# Nanobody mutations against an FCB-group transcriptional repressor

A tyrosine on a helix stands out in the binding site of this target, a transcriptional repressor from the FCB group of bacteria. Basic side chains follow it along the helix, and nearby lie two strands joined by a short loop. All structures and binding effects described here come from computation, and none has been measured experimentally.

Target sequence: MTNQEAYSLLRQSGLRMTGLKREIVDLFLGGACGLSVKGVMANLLSTPAVSTVYRALNSLNKNGFLRYSVGPEGVVQYRCTSKYFPEHGHFCCTKCGGTIPVTRKLPRAFLDLLEQEYGVRVNSADFLLEGKCDKCRNL

Starting nanobody: QVQLQESGGGLVQAGGSLRLSCAASGSIGSIYNGGWYRQAPGKQREFVAISIDDDTQYAGSVKGRFTISRDNAKNTVYLQMNSLEPEDTAVYYCNVPVGEDQYWGQGTQVTVSA

Computed backbone of the complex, before any changes:
């Protein structure tokens, strides 16, 4: 999904698109992976007050662009929802920050093995690969 | 510097209720989110509830019995605990982001007798 398509969908859903919200949307569509407020602020070009970032993230969550999860240390992390970032994996380069969408799904046979091994049912699987991209792997 | 002080704990019989408070003081702005965690003896700290803006999440074991709320004018986070069970016995900690950092209170003991 292009950034312009995402902006259009968000406006149609009633979101008021501010400059900050556009920066955040661009960050997550670019492949940002599970960011806290601190992580989001570290990646912004603007320098907004922290309270403004909290409000923007919560607005994007209520509008359905982001979802959040809570870790054991109390840190809230945000991720793009599958509506805007398709339900499959992506690769994040740990050196340059570049991202590549991975359109392949985990094989059913592998998921069947995990279900058997752990006695669970897998209803969906998303994944993140981290490493060095072709530009960074020989440096 | 920021300090969080929990209060409202104590001893209560099963089926009873308690209301916990977490007041933030010091060099703070407005609190925007707040959460509650608990740690029973010999166990790791576990998530109980969080309030983010006007949204809330609860651990499955407390959903329907506990209610988190905030009073942003007082920089205070609350946890109303109803239908308490002995398994709810723990030290309860609040967790509040101030600025870019997370802060923890020192905890308040909740003991639920059978």
């Amino acid at each position: 999904m292009t950034n312009q398509e995402a902006y259009s969908l968000l406006r149609q859903s009633g979101l008021r698109m501010t400059g900050l919200k556009r920066e955040i949307v661009d960050l997550f569509l670019g492949g940002a992976c599970g960011l806290s407020v601190k992580g989001v602020m570290a990646n912004l070009l603007s320098t907004p007050a922290v309270s403004t970032v909290y409000r923007a993230l919560n607005s994007l969550n209520k509008n359905g662009f982001l979802r959040y999860s809570v870790g054991p240390e109390g840190v809230v992390q945000y991720r793009c929802t599958s509506k805007y970032f398709p339900e499959h994996g992506h690769f994040c380069c740990t050196k340059c920050g570049g991202t590549i969408p991975v359109t392949r799904k985990l094989p059913r046979a592998f998921l069947d093995l995990l279900e058997q091994e752990y006695g669970v049912r897998v209803n969906s699987a998303d994944f993140l690969l981290e490493g060095k991209c072709d530009k960074c792997r020989n440096l | 510097q920021v300090q969080l002080q929990e209060s409202g704990g104590g001893l209560v019989q099963a089926g009873g209720s308690l209301r916990l408070s977490c007041a933030a003081s010091g060099s703070i702005g407005s609190i925007y989110n707040g959460g509650w965690y608990r740690q029973a003896p010999g166990k790791q700290r576990e998530f109980v509830a969080i309030s983010i803006d006007d949204d809330t999440q609860y651990a499955g074991s407390v959903k329907g019995r506990f209610t988190i709320s905030r009073d942003n004018a007082k920089n205070t986070v609350y946890l109303q605990m109803n239908s308490l069970e002995p398994e709810d016995t723990a030290v309860y900690y609040c967790n509040v982001p101030v600025g870019e950092d997370q802060y923890w209170g020192q905890g308040t003991q909740v003991t639920v007798s059978a």

Numbering is sequential along each chain. Initially, binder Tyr32, Asn33 and Pro97 surround that tyrosine, target Tyr54. The binder's CDR2 spans target Asn58, Lys62, Tyr68 and Val76, while its framework meets target Val70, Glu73 and Gly74. Each mutant is made from, and compared with, the best design so far, called the incumbent.

## Gly99Glu

Gly99Glu is predicted to be tolerated, and the incumbent stays. This CDR3 position only grazes target Val50 and Tyr54 with either residue, so the added carboxylate appears to find no partner.

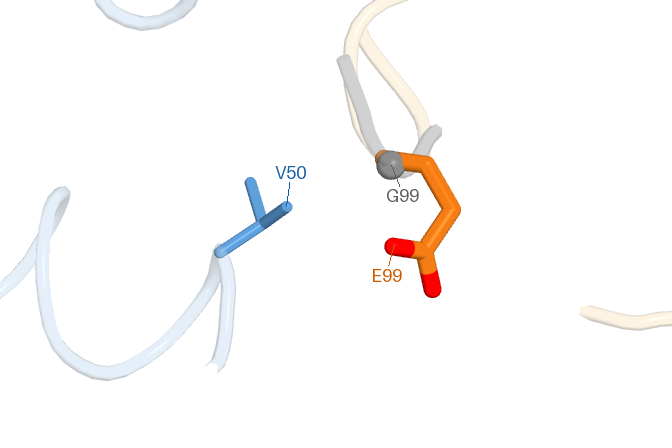
Gly99Glu near target Val50, with the old residue in gray, the new in orange and the target in blue. In every panel, a dashed line is a polar contact in that particular model; a bond that most other predictions lack is treated as absent in the text.

## Asp55Leu/Glu100Asp/Gln102Asn

Predicted affinity falls sharply with Asp55Leu/Glu100Asp/Gln102Asn. In the incumbent, Asp55 hydrogen-bonds to target Tyr68, Glu100 rests against target Lys38 and Met41, and Gln102 skims target Gly74 and Val75. Leucine cannot make that hydrogen bond, and the other mutations shorten side chains. The mutant cannot be placed reliably, however, and no single cause can be assigned.

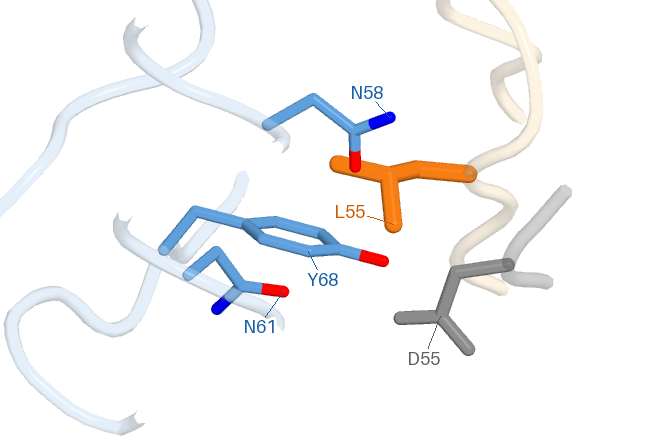
Asp55Leu with target Asn58, Asn61 and Tyr68.

## Ile52Tyr/Asp53Thr/Asp54Glu

Ile52Tyr/Asp53Thr/Asp54Glu is computed to be strongly unfavorable. In the incumbent's CDR2, Ile52 lies against target Tyr68 and Val76, Asp53 meets target Asn58, and Asp54 forms a salt bridge with target Lys62. Tyrosine may crowd the strands, or glutamate may misplace the charge, but without a dependable model of the complex both ideas are conjecture.

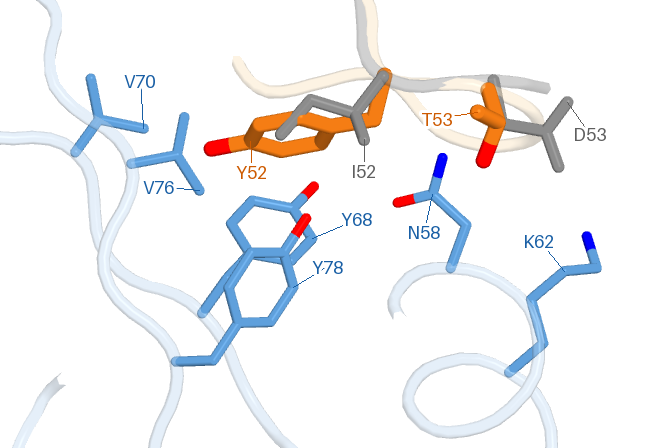
Ile52Tyr and Asp53Thr laid onto the earlier pose, near target Asn58, Lys62, Tyr68 and Val76.

## Ile28Val/Asp55Asn/Gln102Asn

Ile28Val/Asp55Asn/Gln102Asn is predicted to impair binding. Binder Ile28 in CDR1 has no lasting target contact and Gln102 only a marginal one, whereas Asp55 hydrogen-bonds to target Tyr68. Neutralizing that acceptor is a plausible cause, although the mutations arrive together and the mutant's position on the target is uncertain.

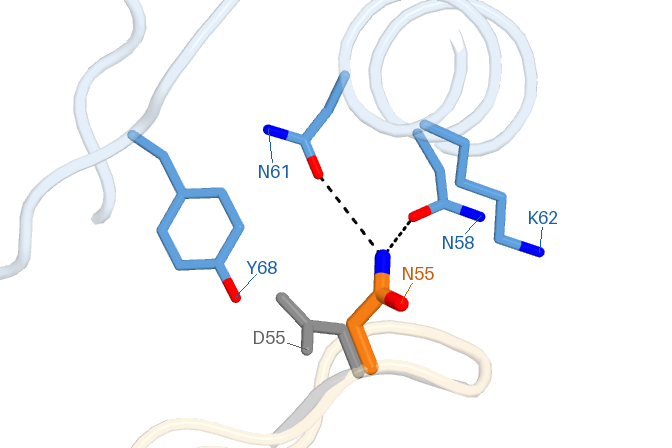
Asp55Asn with target Asn58, Asn61, Lys62 and Tyr68.

## Asp53Leu

Predicted affinity hardly moves with Asp53Leu, which is not retained. The aspartate contacts target Asn58, and leucine extends this to Tyr54 and Arg55 on the same helix. Binder Tyr32 meanwhile loses its packing against target Tyr54, so gain and loss may cancel.

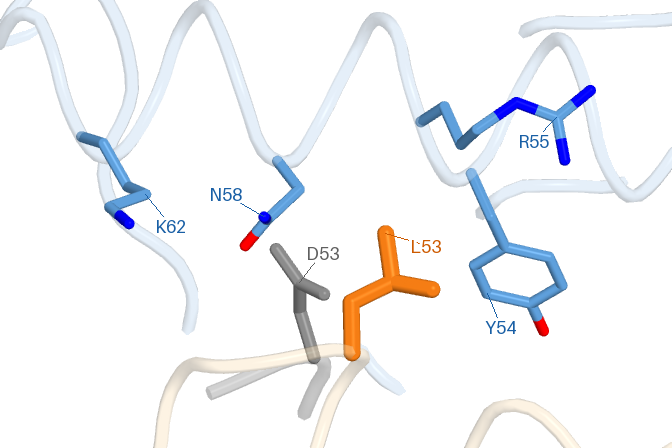
Asp53Leu beside target Tyr54, Arg55, Asn58 and Lys62.

## Tyr32Ala

Tyr32Ala is predicted to be damaging. The CDR1 tyrosine covers target Tyr54 and Arg55, and the alanine mutant yields no trustworthy arrangement of the complex. A methyl group probably offers too little nonpolar surface for this part of the helix.

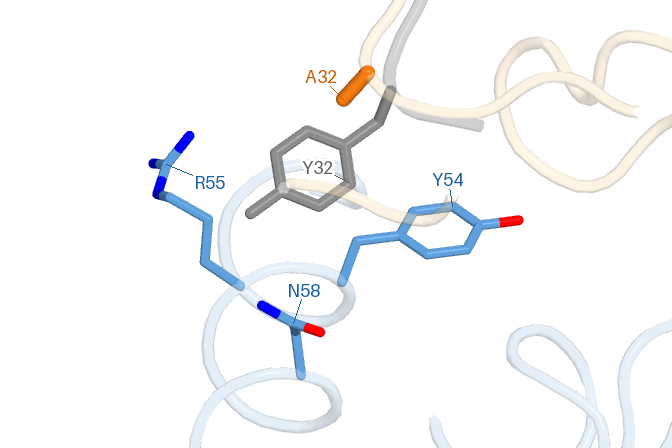
Tyr32Ala with target Tyr54, Arg55 and Asn58.

## Gln102Trp

With Gln102Trp, predicted affinity falls steeply. The CDR3 glutamine only brushes target Gly74 and Val75, so lost contacts hardly explain the effect, and the mutant has no well-defined binding mode. An indole may be too bulky beside the target loop, or may disturb CDR3 itself.

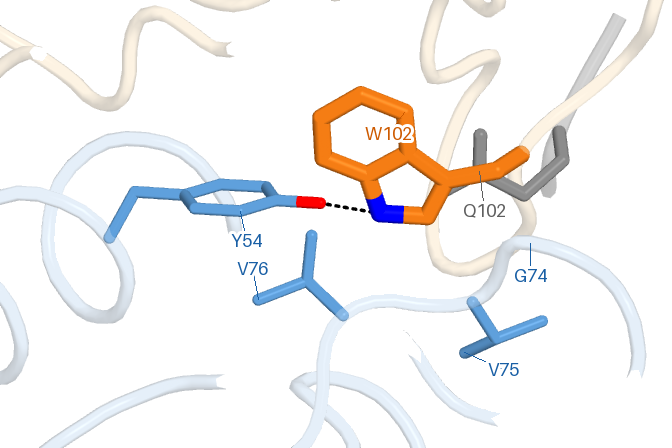
Gln102Trp near target Tyr54, Gly74, Val75 and Val76.

## Gln57Asn

Gln57Asn is computed to be neutral, leaving the starting design as the incumbent. Both amides lean on target Tyr68 from CDR2, which suggests that this contact does not need the extra methylene of glutamine.

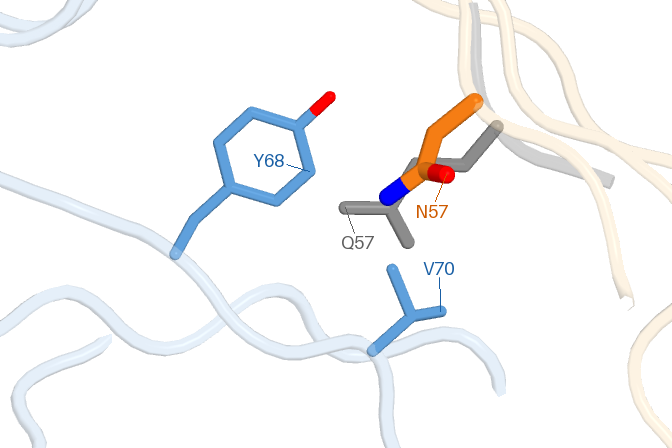
Gln57Asn beside target Tyr68 and Val70.

## Asn33Gln

Asn33Gln is predicted to improve binding, and the mutant becomes the incumbent. Asparagine in CDR1 sits against target Tyr54, whereas glutamine makes light contact with target Tyr54, Gly74 and Val76. The longer amide may better span the space between helix and strand, though such faint contacts explain the gain only weakly.

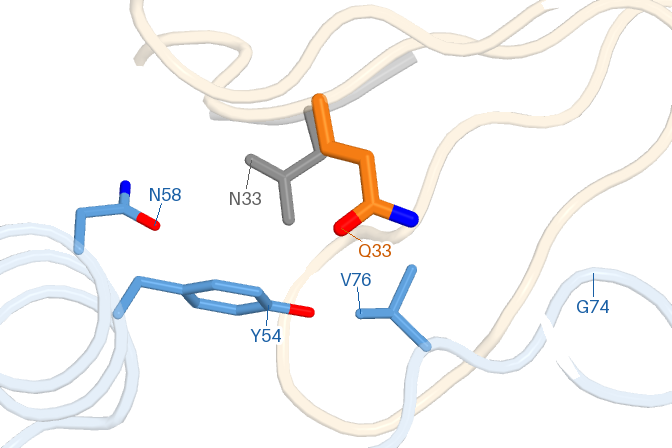
Asn33Gln among target Tyr54, Asn58, Gly74 and Val76.

## Thr56Pro

Thr56Pro is computed to be unfavorable. Threonine scarcely reaches target Tyr68, and proline makes no persistent contact. The larger changes are next door: binder Asp54 loses its salt bridge to target Lys62, and binder Asp55 trades its hydrogen bond to target Tyr68 for contact with that lysine. Proline restricts the backbone and probably reshapes the CDR2 turn.

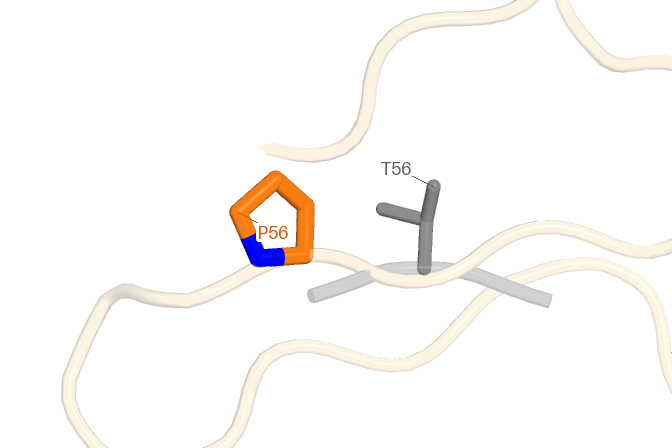
Thr56Pro, with no target residue close enough to be drawn.

## Asp55Arg

Predicted affinity falls with Asp55Arg. Aspartate both hydrogen-bonds to target Tyr68 and rests against it, while arginine instead bonds to target Asn61 and lies along target Lys62. The new bond apparently fails to repay the loss of the tyrosine contact, perhaps because it brings a positive charge near a lysine.

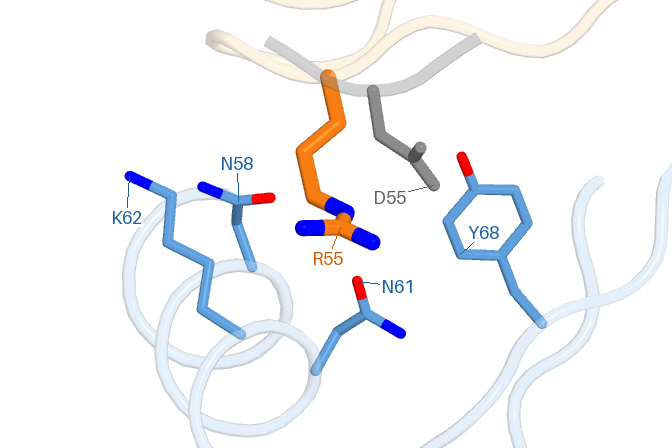
Asp55Arg with target Asn58, Asn61, Lys62 and Tyr68.

## Tyr32Leu/Gln57Lys/Glu100Leu

Tyr32Leu/Gln57Lys/Glu100Leu is predicted to be advantageous, and all three mutations join Asn33Gln in the incumbent. Binder Tyr32 at this stage contacts target Ser51 and Tyr54, and leucine keeps the latter. Binder Lys57 lies against target Tyr68, as glutamine does.

The clearest change is in CDR3, where Glu100 only skirts target Lys38, Met41 and Val50, but Leu100 settles against target Val37, Lys38 and Val50. Leucine suits a patch of valines and the aliphatic stem of a lysine, although its contribution is not isolated.

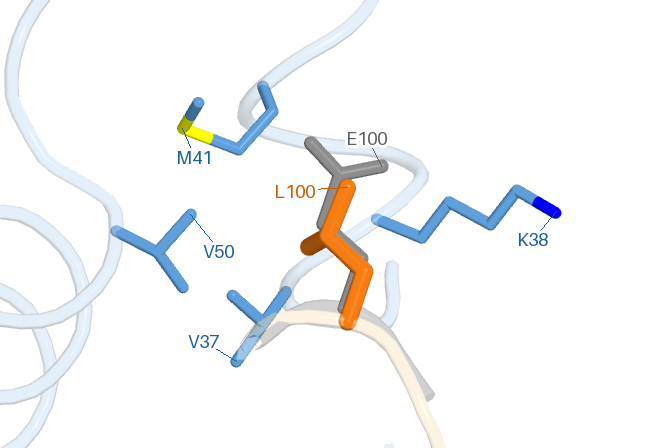
Glu100Leu with target Val37, Lys38, Met41 and Val50.

## Leu32Arg/Gly99Arg/Leu100Ile

Leu32Arg/Gly99Arg/Leu100Ile is predicted to impair binding severely. Binder Arg32 gives up packing against target Tyr54 and approaches the like charge of target Arg55. Binder Ile100 keeps target Val50 but loses Val37 and Lys38. Binder Arg99 gains a backbone hydrogen bond to target Tyr54, yet binder Pro97 leaves that tyrosine, and the incumbent's salt bridge from Asp53 to target Lys62 breaks. Repulsion and poorer packing may both contribute.

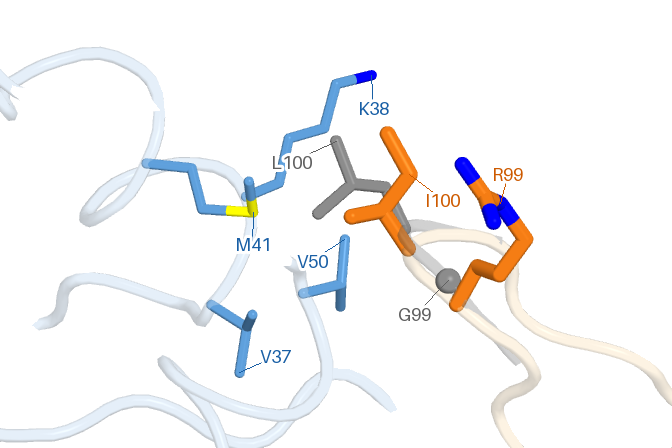
Leu100Ile and Gly99Arg with target Val37, Lys38, Met41 and Val50.

## Ile52Leu

Ile52Leu is predicted to be tolerated but is not carried forward. Either isomer fits against target Tyr68 and Val76, suggesting that aliphatic bulk matters more here than branching. Binder Pro97 loses contact with target Tyr54 at no evident cost.

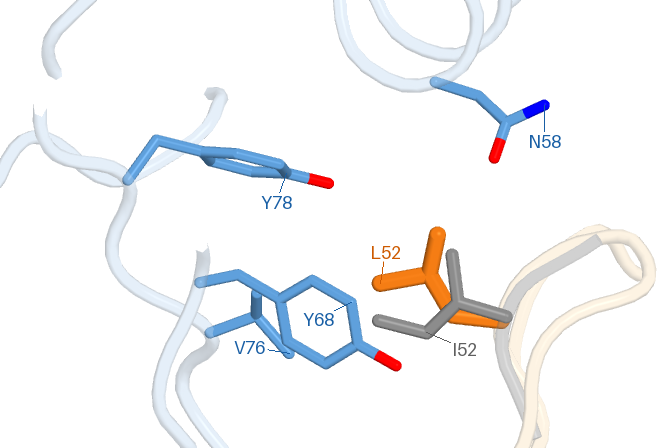
Ile52Leu among target Asn58, Tyr68, Val76 and Tyr78.

## Asp53Tyr

Asp53Tyr leaves predicted affinity about level, and the incumbent stands. Tyrosine keeps the contact with target Asn58 and exchanges the salt bridge to target Lys62 for packing and a hydrogen bond with target Arg55. Binder Gln33 and Ile52 gain contacts with target Tyr54, while binder Pro97 leaves it and Leu100 leaves target Val37. These shifts seem to balance.

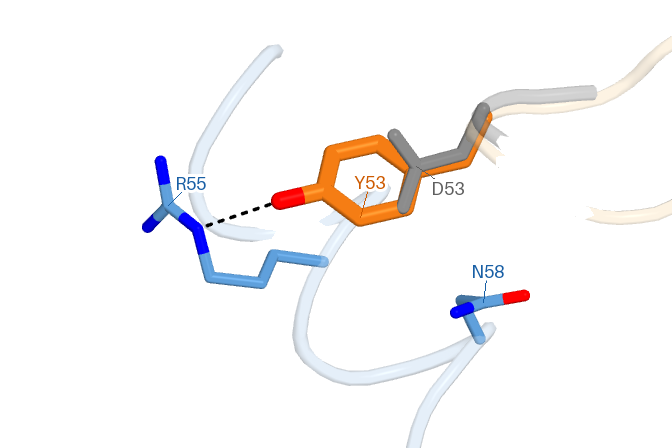
Asp53Tyr beside target Arg55 and Asn58, with the old binder laid onto the new pose.

## Pro97Phe

Predicted affinity rises with Pro97Phe, which enters the incumbent. Proline in CDR3 contacts target Tyr54, whereas phenylalanine lies on target Gly74, where the lack of a side chain leaves the backbone open to a flat ring. Binder Gln33 now hydrogen-bonds to that backbone and presses against target Tyr54, and binder Leu32 reaches target Val50. Together these gains appear to outweigh the lost salt bridge between binder Asp53 and target Lys62.

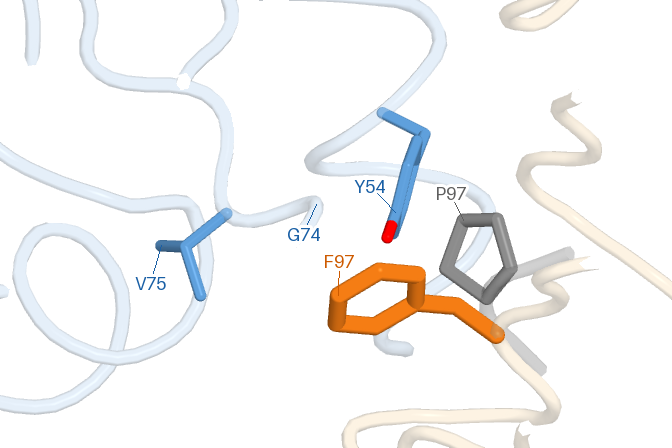
Pro97Phe with target Tyr54, Gly74 and Val75.

## Gln102Asn

Gln102Asn makes little difference to predicted binding and is not adopted. Both amides hydrogen-bond to the backbone of target Glu73. This suggests that the earlier triple mutants containing Gln102Asn suffer from their other mutations, although the surrounding binder sequence differs.

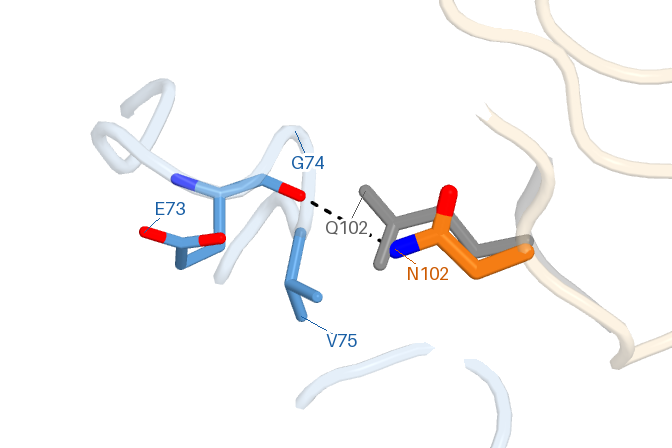
Gln102Asn beside target Glu73, Gly74 and Val75.

## Gln33Trp

Gln33Trp is computed to be highly unfavorable. Tryptophan keeps the contact with target Tyr54 and adds target Val37 and Val76, but forfeits the hydrogen bond to the backbone of target Gly74. Binder Leu32 also loses target Val50, and binder Ile52 loses target Tyr54. The large ring probably gains its contacts by displacing its neighbors.

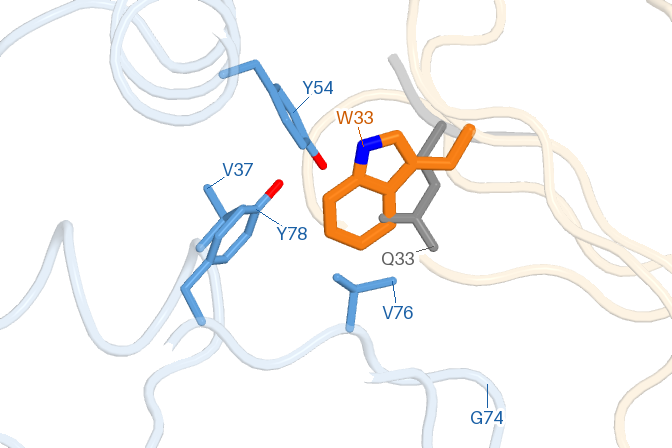
Gln33Trp among target Val37, Tyr54, Gly74, Val76 and Tyr78.

## Tyr32Leu/Asn33Gln/Gln57Lys/Pro97Phe/Glu100Leu

The best design overall carries these five mutations. It is predicted to bind far better than the starting nanobody, and its interface is modelled with moderate confidence.

Final sequence: QVQLQESGGGLVQAGGSLRLSCAASGSIGSILQGGWYRQAPGKQREFVAISIDDDTKYAGSVKGRFTISRDNAKNTVYLQMNSLEPEDTAVYYCNVFVGLDQYWGQGTQVTVSA

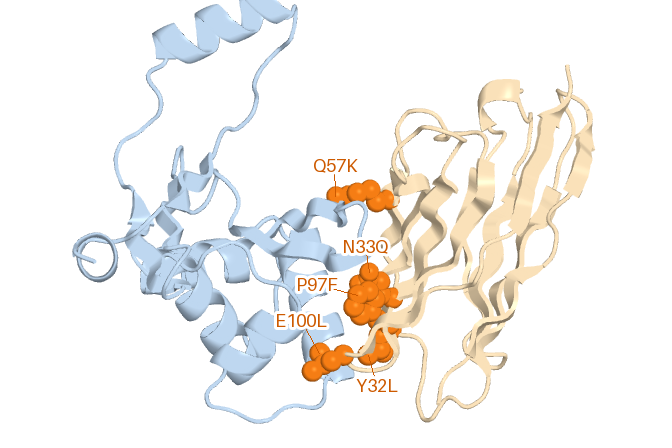
The whole final complex, with the target in pale blue, the binder in pale orange and the side chains that differ from the start as orange spheres.

The predictions favor a binder that surrounds target Tyr54 with side chains of moderate size: leucine at binder position 32, isoleucine or leucine at 52, and glutamine at 33, which also reaches the backbone of target Gly74. In CDR3 they favor phenylalanine at 97 over that glycine and an amide at 102 beside target Glu73. Leucine at 100 suits target Val37, Lys38, Met41 and Val50, although its benefit is seen only together with binder Leu32 and Lys57.

In CDR2, the favored arrangement keeps Asp54 paired with target Lys62 and Asp55 bonded to target Tyr68. Binder positions 53 and 57 are more permissive. Framework Tyr37, Phe47 and Trp104, with CDR2 Ile50, cover target Val70, Glu73 and Gly74, but remain untested by mutation.

The predictions argue against alanine at binder position 32, tryptophan at 33 or 102, arginine at 55 and proline at 56. Less certainly, because the evidence comes from combined mutations, they also discourage a positive charge near target Arg55 and the replacement of binder residues 52 to 54 all at once.